Nanobody swaps against peptide deformylase

The target is a bacterial peptide deformylase: MPKNHICLYPDEVLKIRAGEIGNIDLEIIDLAEDMKNIMYTAPGVGLAAPQVGFSRRLILVDPTANKEPGNLTTLINPVIIEQEGSDTDSEMCLSVPEVSVDVPRAERIVVQGVTLEGKEIRIEAEGFLARIFQHEIDHLDGKVILDYASHLKRSIYLKKRKKGKL

The starting nanobody, numbered sequentially along its chain, is: QVQLQESGGGSVQAGGSLKLSCAASGRISKGFSMGWFRQAPGQDREFVATIFWFGSTEYADSVKGRFTISRDNAKNTGYLQMNSLKPEDTAVYYCAANAFFPSTLEAFYLYWGQGTQVTVSS

Backbone model:
């Protein structure tokens, strides 16, 4: 069976800190390929491994959702090492369906991580691209966009989720 | 937080042209895509065209070659140039916008205008 199921809030894997990747073995390469297929089919502009049930520090980012090939970034163990500015804008999440949340993010970041080939790289990102990276890195720390919503909005959302599961 | 207002609808003879406009106000995100959907009487609303924040466009097969979507970011306005209109293009046309997901699917569009009527007579 292909791994084409996206975990939905409040699944536990979305709430815990994902483990670092020490070895880039076949399991990690296969995971990245599965995530790419899932992200582009959804469609999405970003995906973190916890969203597909793997508590690992791996993210994919493509602000064009493969509409313009060559824009996919795959990062292992990403860390934001610089950030500047602040902008609040609407976000949606494949793991938190049917809601948008206004989320403050840095306008510019430098993210450091490791490629699937094992090379350490730094990426300067700004605007929407910076927002996507910060969104996906939040997933690695067990954070979802609903964590930025008011208590009331979160409570209403959880109530709807429970009714839909009945 | 974003409000959309359509204009430019009306009646034309088959083979004619119309240009629809969609003015956006409020906070405009850098990931903001604008699209057009239409709904004929008794039918589900259907995708017509979208222009993504990175400039690429997509069209429904039924309008390819006849319709052109564009946007003027300085005016926060999108446009739908409709040429070679047919009676089956008769519908209420809705401007719609999304942020975050570059999609043609209605479910990903968070913001909607009130609609403008386009009528194409034989």
């Amino acid at each position: 069976m292909p791994k084409n199921h996206i975990c939905l809030y409040p699944d536990e894997v979305l709430k815990i800190r994902a483990g670092e990747i020490g070895n880039i073995d076949l399991e990690i390469i296969d995971l990245a390929e599965d995530m790419k297929n899932i992200m582009y089919t959804a469609p999405g502009v970003g995906l973190a491994a916890p969203q597909v049930g793997f508590s690992r520090r791996l993210i994919l980012v493509d602000p064009t959702a493969n509409k313009e090939p060559g824009n996919l970034t795959t990062l292992i163990n990403p860390v934001i090492i610089e950030q500047e500015g602040s902008d609040t804008d609407s976000e949606m999440c494949l793991s938190v369906p049917e809601v948008s949340v206004d989320v403050p993010r840095a306008e510019r970041i430098v993210v450091q991580g490791v490629t699937l080939e094992g090379k350490e790289i730094r990426i300067e990102a700004e605007g929407f691209l910076a927002r996507i990276f910060q969104h996906e890195i939040d997933h690695l720390d067990g954070k979802v966009i609903l964590d930025y919503a008011s208590h009331l909005k979160r409570s209403i959302y959880l109530k709807k989720r429970k009714k839909g599961k009945l | 937080q974003v409000q959309l207002q359509e204009s430019g609808g009306g009646s034309v003879q088959a083979g004619g042209s119309l240009k629809l406009s969609c003015a956006a106000s409020g906070r405009i995100s850098k990931g903001f895509s604008m699209g057009w959907f239409r709904q004929a009487p008794g039918q589900d609303r259907e995708f017509v065209a979208t222009i993504f924040w990175f400039g690429s466009t997509e069209y429904a097969d039924s309008v390819k070659g006849r319709f052109t979507i564009s946007r003027d970011n300085a005016k926060n306005t999108g446009y739908l140039q409709m040429n070679s209109l047919k009676p089956e293009d008769t519908a209420v046309y809705y401007c719609a916008a999304n942020a975050f997901f570059p999609s043609t699917l209605e479910a990903f569009y968070l913001y909607w205008g009130q609609g403008t009527q386009v009528t194409v007579s034989s």

All structures and binding outcomes here are computed predictions, with no experiment behind them.

Problem. The nanobody's Phe108, in CDR3, rests against target Pro43. How does Phe108→Tyr compare with its parent, the starting design?

Solution. The mutant is inferior by the score and is dropped. It has no reliable pose, so contacts cannot explain why, though the added hydroxyl may fit poorly here.

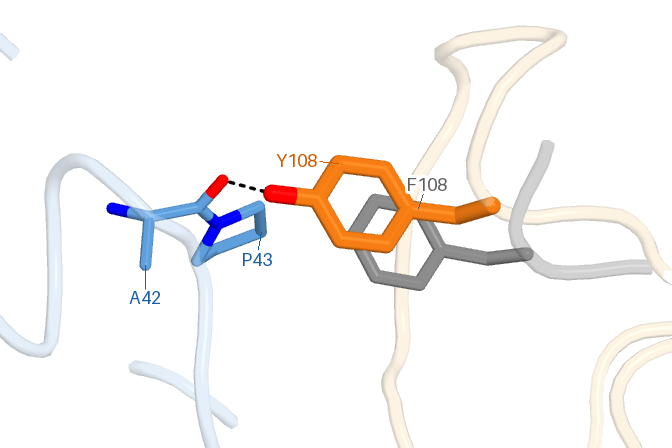
Phe108→Tyr beside target Ala42 and Pro43, with the old side chain gray, the new one orange and target residues blue. In every panel, a dashed line is a polar contact in that particular model; the text counts only contacts that most of the models share.

Problem. In CDR3, Ser103 grazes target Pro43 and Tyr111 hydrogen-bonds to target Ser90. What comes of Ser103→Ala/Tyr111→Arg?

Solution. By the model, binding is less likely, and the parent stays. No dependable pose emerges. Losing the aromatic ring at 111 could matter, but the swaps cannot be separated.

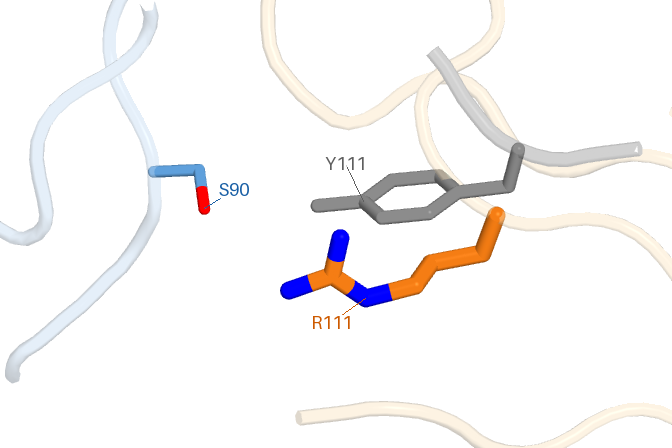
Tyr111→Arg with target Ser90.

Problem. Ser29 in CDR1 hydrogen-bonds to target Asp89, and Ser56 in CDR2 to target Glu68. How does Ser29→Thr/Ser56→Phe fare?

Solution. The score rates it inferior, so it is set aside. The model cannot place it with confidence. Phenylalanine cannot donate serine's hydrogen bond and threonine adds a branch, so either might be responsible.

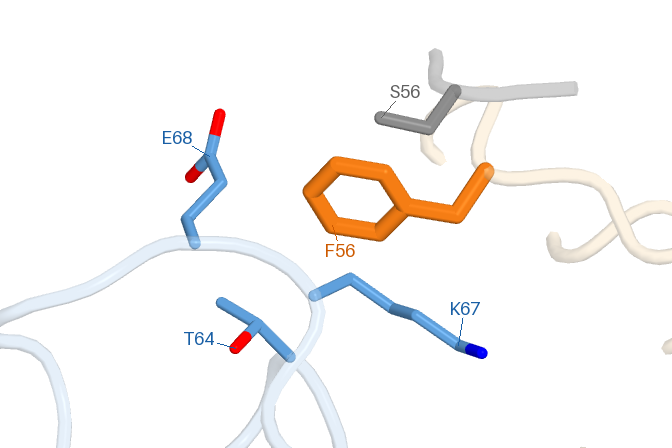
Ser56→Phe near target Thr64, Lys67 and Glu68.

Problem. In CDR3, Ala99 brushes target Ser90 and Met92, while Phe101 lies against target Gly44, Met92, Cys93 and Leu94. What does Ala99→Ile/Phe101→Arg do?

Solution. This mutant is more likely to bind, by the model, and becomes the parent. Ile99 packs against target Ser90 and Met92. Arg101 keeps the contact with target Leu94 and hydrogen-bonds to the backbone of target Ala42 and Pro43. A larger hydrophobic group probably fills spare room, while arginine suits backbone carbonyls, though neither swap is tested alone.

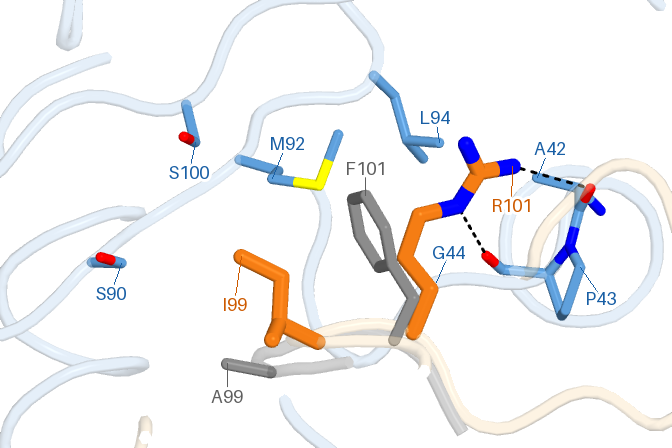
Ala99→Ile/Phe101→Arg among target Ala42, Pro43, Ser90, Met92 and Leu94.

Problem. Ser29 hydrogen-bonds to target Asp89, and Phe108 sits against target Pro43. Where does Ser29→Arg/Phe108→Tyr stand?

Solution. It is far inferior by the score, has no trustworthy pose and is discarded. Tyr108 was already unfavorable alone, and arginine may be too long for position 29 despite the nearby acid.

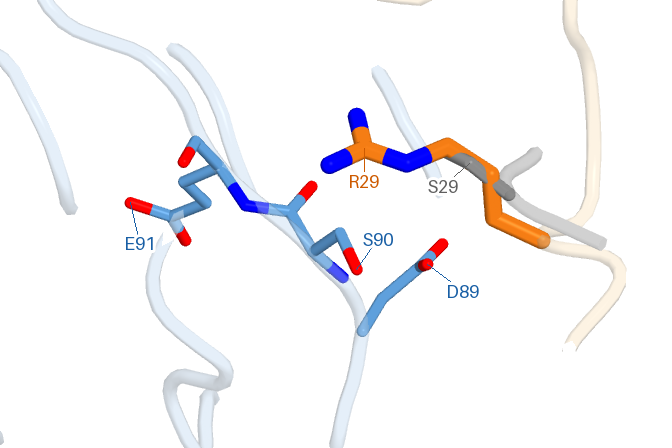
Ser29→Arg, laid onto the parent's pose, with target Asp89, Ser90 and Glu91.

Problem. Phe108 still presses on target Pro43. What happens with Phe108→His?

Solution. The model finds the mutant far more likely to bind, and it is the new parent. His108 only skims target Ala42 and Pro43, but Ile99 gains contact with target Glu91, and Tyr111 hydrogen-bonds to target Ser100. This single swap earns the credit, perhaps because a smaller ring lets the rest of CDR3 settle.

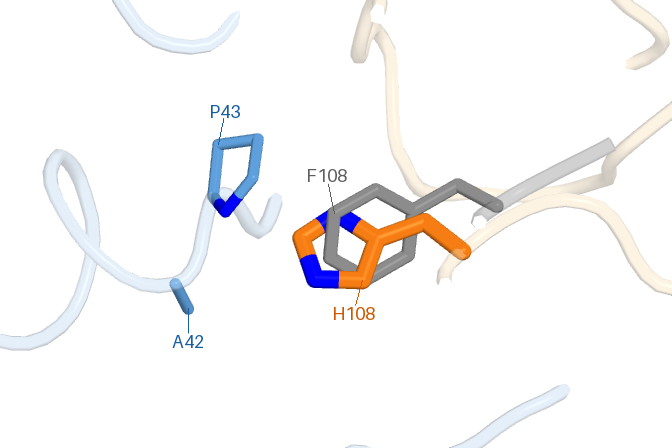
Phe108→His beside target Ala42 and Pro43.

Problem. Phe32 in CDR1 has no lasting target contact, and His108 lightly touches target Ala42 and Pro43. How does Phe32→Met/His108→Tyr compare?

Solution. It is inferior by the score, so the parent is kept. Met32 makes no stable contact either. Tyr108 packs against target Pro43 and hydrogen-bonds to the backbone of target Ala42, but Ile99 loses target Glu91. Every mutant with Tyr108 has fallen behind, suggesting that its bulk costs more than its contacts repay.

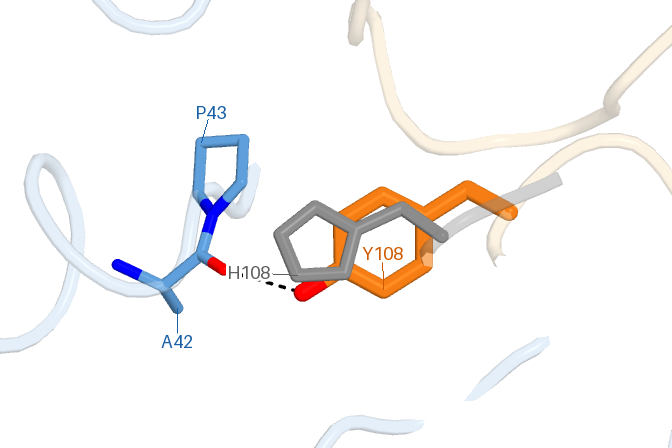
His108→Tyr beside target Ala42 and Pro43.

Problem. Lys30 in CDR1 forms a salt bridge with target Asp87 and a backbone hydrogen bond with target Asp89. Phe100 in CDR3 nestles among target Val45, Glu91, Met92, Phe128, Arg131 and His135. What follows from Lys30→Tyr/Phe100→Leu?

Solution. Binding is far less likely, by the model, and the mutant is rejected. Its pose is uncertain. Tyrosine may suit the acidic strand poorly, or leucine may be the wrong shape for the pocket.

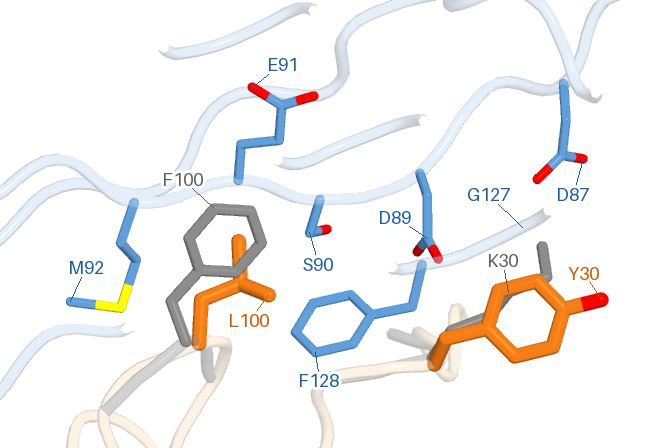
Lys30→Tyr/Phe100→Leu with target Asp87, Asp89, Glu91, Met92 and Phe128.

Problem. Neither Ser33 in CDR1 nor Asn98 in CDR3 consistently touches the target. What is the effect of Ser33→Asn/Asn98→Val?

Solution. The score is about level, and the parent stays. Asn33 remains out of contact, while Val98 packs against target Met92. Trp53 trades target Val45 for Pro63, Leu110 gains target Val99, and Phe100 loses target Met92. The gains and losses seem to cancel.

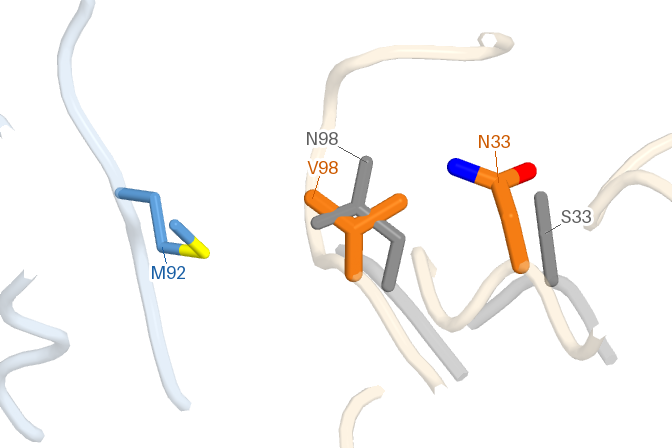
Ser33→Asn/Asn98→Val with target Met92.

Problem. Lys30 holds target Asp87 and Asp89, and Phe100 fills the pocket around target Met92 and Phe128. How does Lys30→Leu/Phe100→Pro do?

Solution. By the score it is far inferior, and it is dropped without a credible pose. Leucine puts a hydrophobic group beside two acids and proline restricts the CDR3 backbone, and either could be costly.

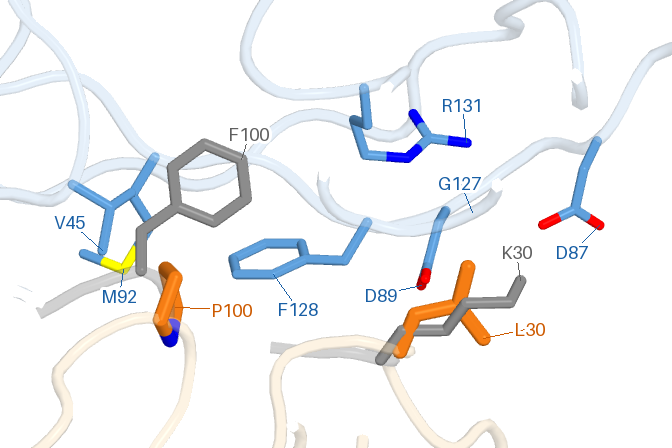
Lys30→Leu/Phe100→Pro with target Val45, Asp87, Asp89, Met92, Phe128 and Arg131.

Problem. Lys30 pairs with target Asp87 and bonds through its backbone to target Asp89, while Ser56 hydrogen-bonds to target Glu68. What about Lys30→Ser/Ser56→Asn?

Solution. The model finds it about as likely to bind as the parent, which is retained. Ser30 gives up the salt bridge, but keeps the backbone bond and adds a side-chain bond to target Asp89, against which Arg27 now packs. Asn56 just brushes target Lys67 and Glu68. The salt bridge appears replaceable by another polar contact.

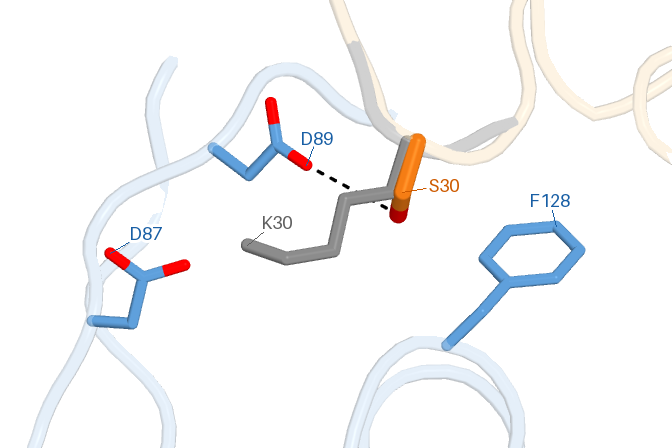
Lys30→Ser near target Asp87, Asp89 and Phe128.

Problem. Asn98 has no persistent target contact, whereas Phe100 touches target Val45, Glu91, Met92, Phe128, Arg131 and His135. What results from Asn98→Val/Phe100→Gly?

Solution. The mutant is superior by the score and takes over as parent. Val98 packs against target Met92, and Gly100 only grazes target Gly44, Val45 and Phe128. Arg27 gains target Asp89, Leu110 gains target Val99, Trp53 shifts from target Val45 to Pro63, and Ile99 loses target Glu91. Val98 brought no net gain alongside Asn33, so glycine may help by freeing the loop in a way leucine and proline would not. That remains an inference, since position 100 never changes alone.

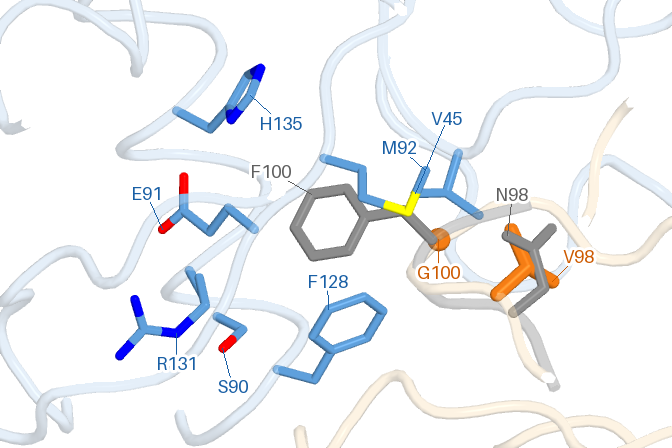
Asn98→Val/Phe100→Gly with target Val45, Glu91, Met92, Phe128, Arg131 and His135.

Problem. Phe54 in CDR2 lies against target Thr64, Lys67 and Glu68, and Val98 against target Met92. How does Phe54→Lys/Val98→Arg turn out?

Solution. It is far less likely to bind, by the model, and goes no further. No convincing pose is found. Both swaps replace hydrophobic packing with a long, charged side chain, a plausible cause at either site.

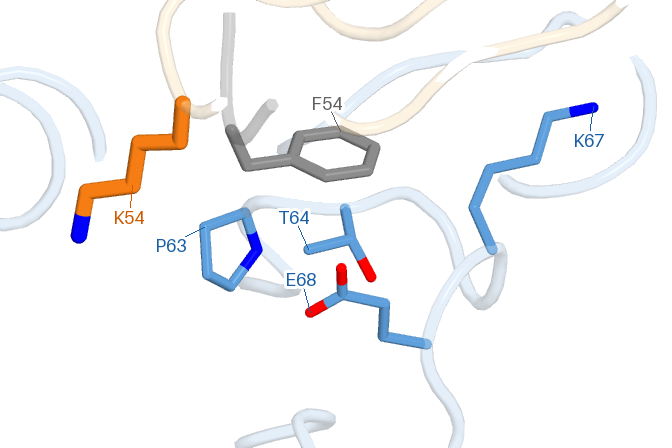
Phe54→Lys, laid onto the parent's pose, with target Pro63, Thr64, Lys67 and Glu68.

Problem. Phe54 covers target Thr64, Lys67 and Glu68, while His108 skims target Ala42 and Pro43. What does Phe54→Asp/His108→Asp bring?

Solution. The score marks it inferior, and the parent stands. The nanobody docks differently, with Asp54 making no lasting contact and Asp108 forming salt bridges to target Arg17 and Lys143, close to the like charge of target Asp141. These new ion pairs apparently do not make up for the original fit.

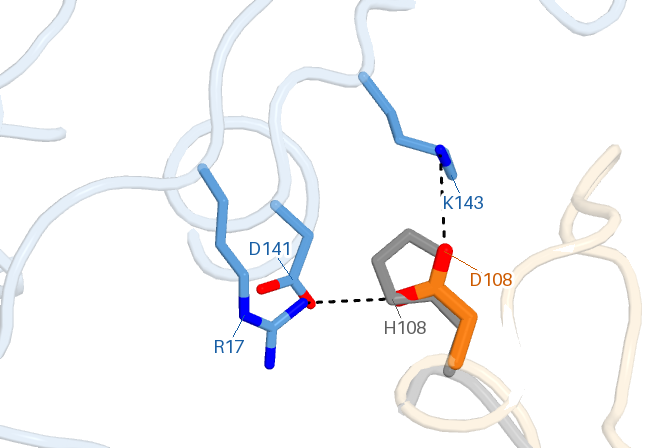
His108→Asp, with the parent laid onto the new pose, near target Arg17, Asp141 and Lys143.

Problem. Ile28 in CDR1 lightly touches target Asp89, and Tyr111 hydrogen-bonds to target Ser100. How does Ile28→Met/Tyr111→Trp compare?

Solution. The score hardly moves, so the parent is kept. Met28 also just brushes target Asp89, and Trp111 packs against target Met92 and Ser100. Arg27 loses its contacts with target Asp89 and Asp102, including the salt bridge to the latter, which may offset the added packing.

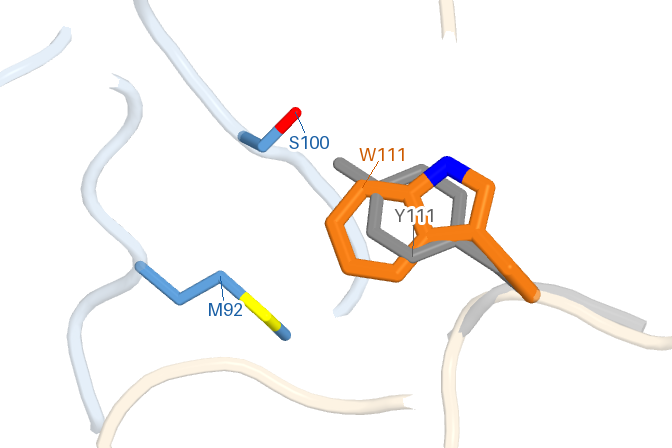
Tyr111→Trp with target Met92 and Ser100.

Problem. Gly31 in CDR1 grazes target Phe128, and Phe54 rests on target Thr64, Lys67 and Glu68. What is the outcome of Gly31→Glu/Phe54→Gly?

Solution. The model makes binding far less likely, and the mutant, which has no settled pose, is discarded. Glutamate may crowd target Phe128 or be repelled by target Asp89. Every replacement of Phe54 has also accompanied a decline, so the ring probably matters, though it is never removed alone.

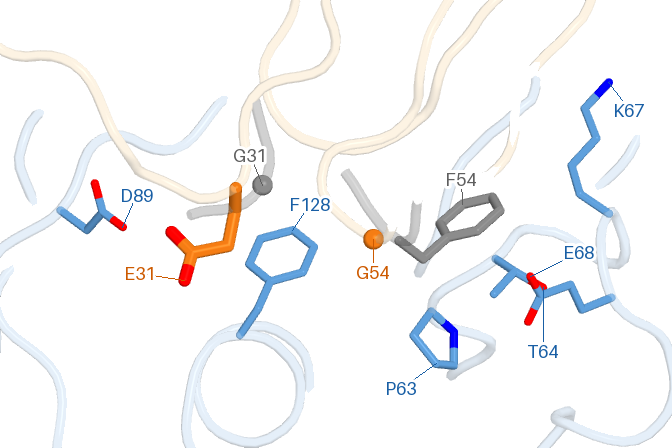
Gly31→Glu/Phe54→Gly, laid onto the parent's pose, with target Thr64, Lys67, Glu68, Asp89 and Phe128.

Problem. Ser33 in CDR1 and Leu105 in CDR3 both lack regular contact with the target. What does Ser33→Asn/Leu105→Thr change?

Solution. The mutant is superior by the score and becomes the parent. Neither new residue holds a target contact, yet Ile99 gains target Phe128 and Pro102 gains target Pro43. The effect seems indirect, perhaps through loop shape, and the contacts do not show which swap is responsible.

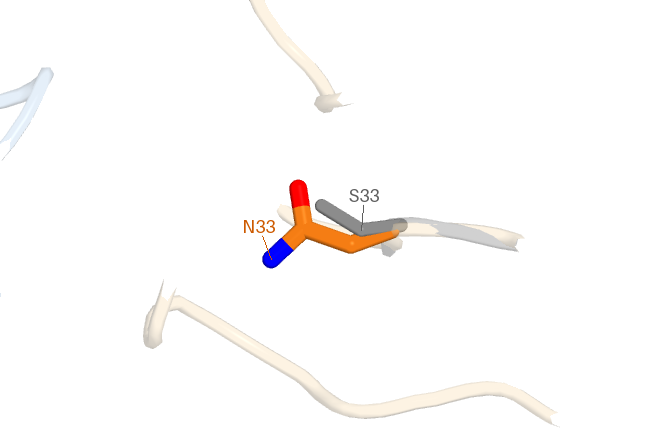
Ser33→Asn, with no target residue close enough to be drawn.

The best design overall carries Ser33→Asn/Asn98→Val/Ala99→Ile/Phe100→Gly/Phe101→Arg/Leu105→Thr/Phe108→His. It has a confidently predicted interface and, by the model, is far more likely to bind than the starting nanobody.

Its sequence is: QVQLQESGGGSVQAGGSLKLSCAASGRISKGFNMGWFRQAPGQDREFVATIFWFGSTEYADSVKGRFTISRDNAKNTGYLQMNSLKPEDTAVYYCAAVIGRPSTTEAHYLYWGQGTQVTVSS

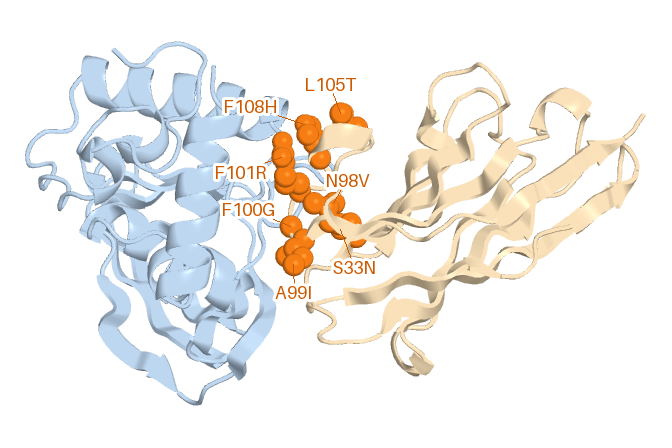
The final complex, with the target pale blue, the nanobody pale orange and side chains that differ from the start as orange spheres.

On this target, the predictions favor hydrophobic CDR3 side chains around target Met92, supplied by Val98, Ile99 and Leu110. They favor Arg101 as a hydrogen-bond donor to the backbone of target Ala42 and Pro43, and an aromatic residue at 111 beside target Ser100. Compact residues do well nearby, with glycine at 100 when paired with Val98, and histidine at 108, the clearest single gain.

In CDR2, the modelled interface relies on rings, with Phe52, Trp53 and Phe54 covering target Pro63, Thr64, Lys67 and Glu68, while Glu58 pairs with target Lys67. In CDR1, target Asp87, Asp89 and Asp102 are met by basic or small polar residues: Arg27, and lysine or serine at 30.

The predictions weigh against tyrosine at 108. Less certainly, because these swaps came in pairs, they also disfavor losing Phe54, enlarging Ser29 or Gly31, bulky uncharged residues at 30, phenylalanine at 56, leucine or proline at 100, aspartate at 108, and arginine at 98 or 111.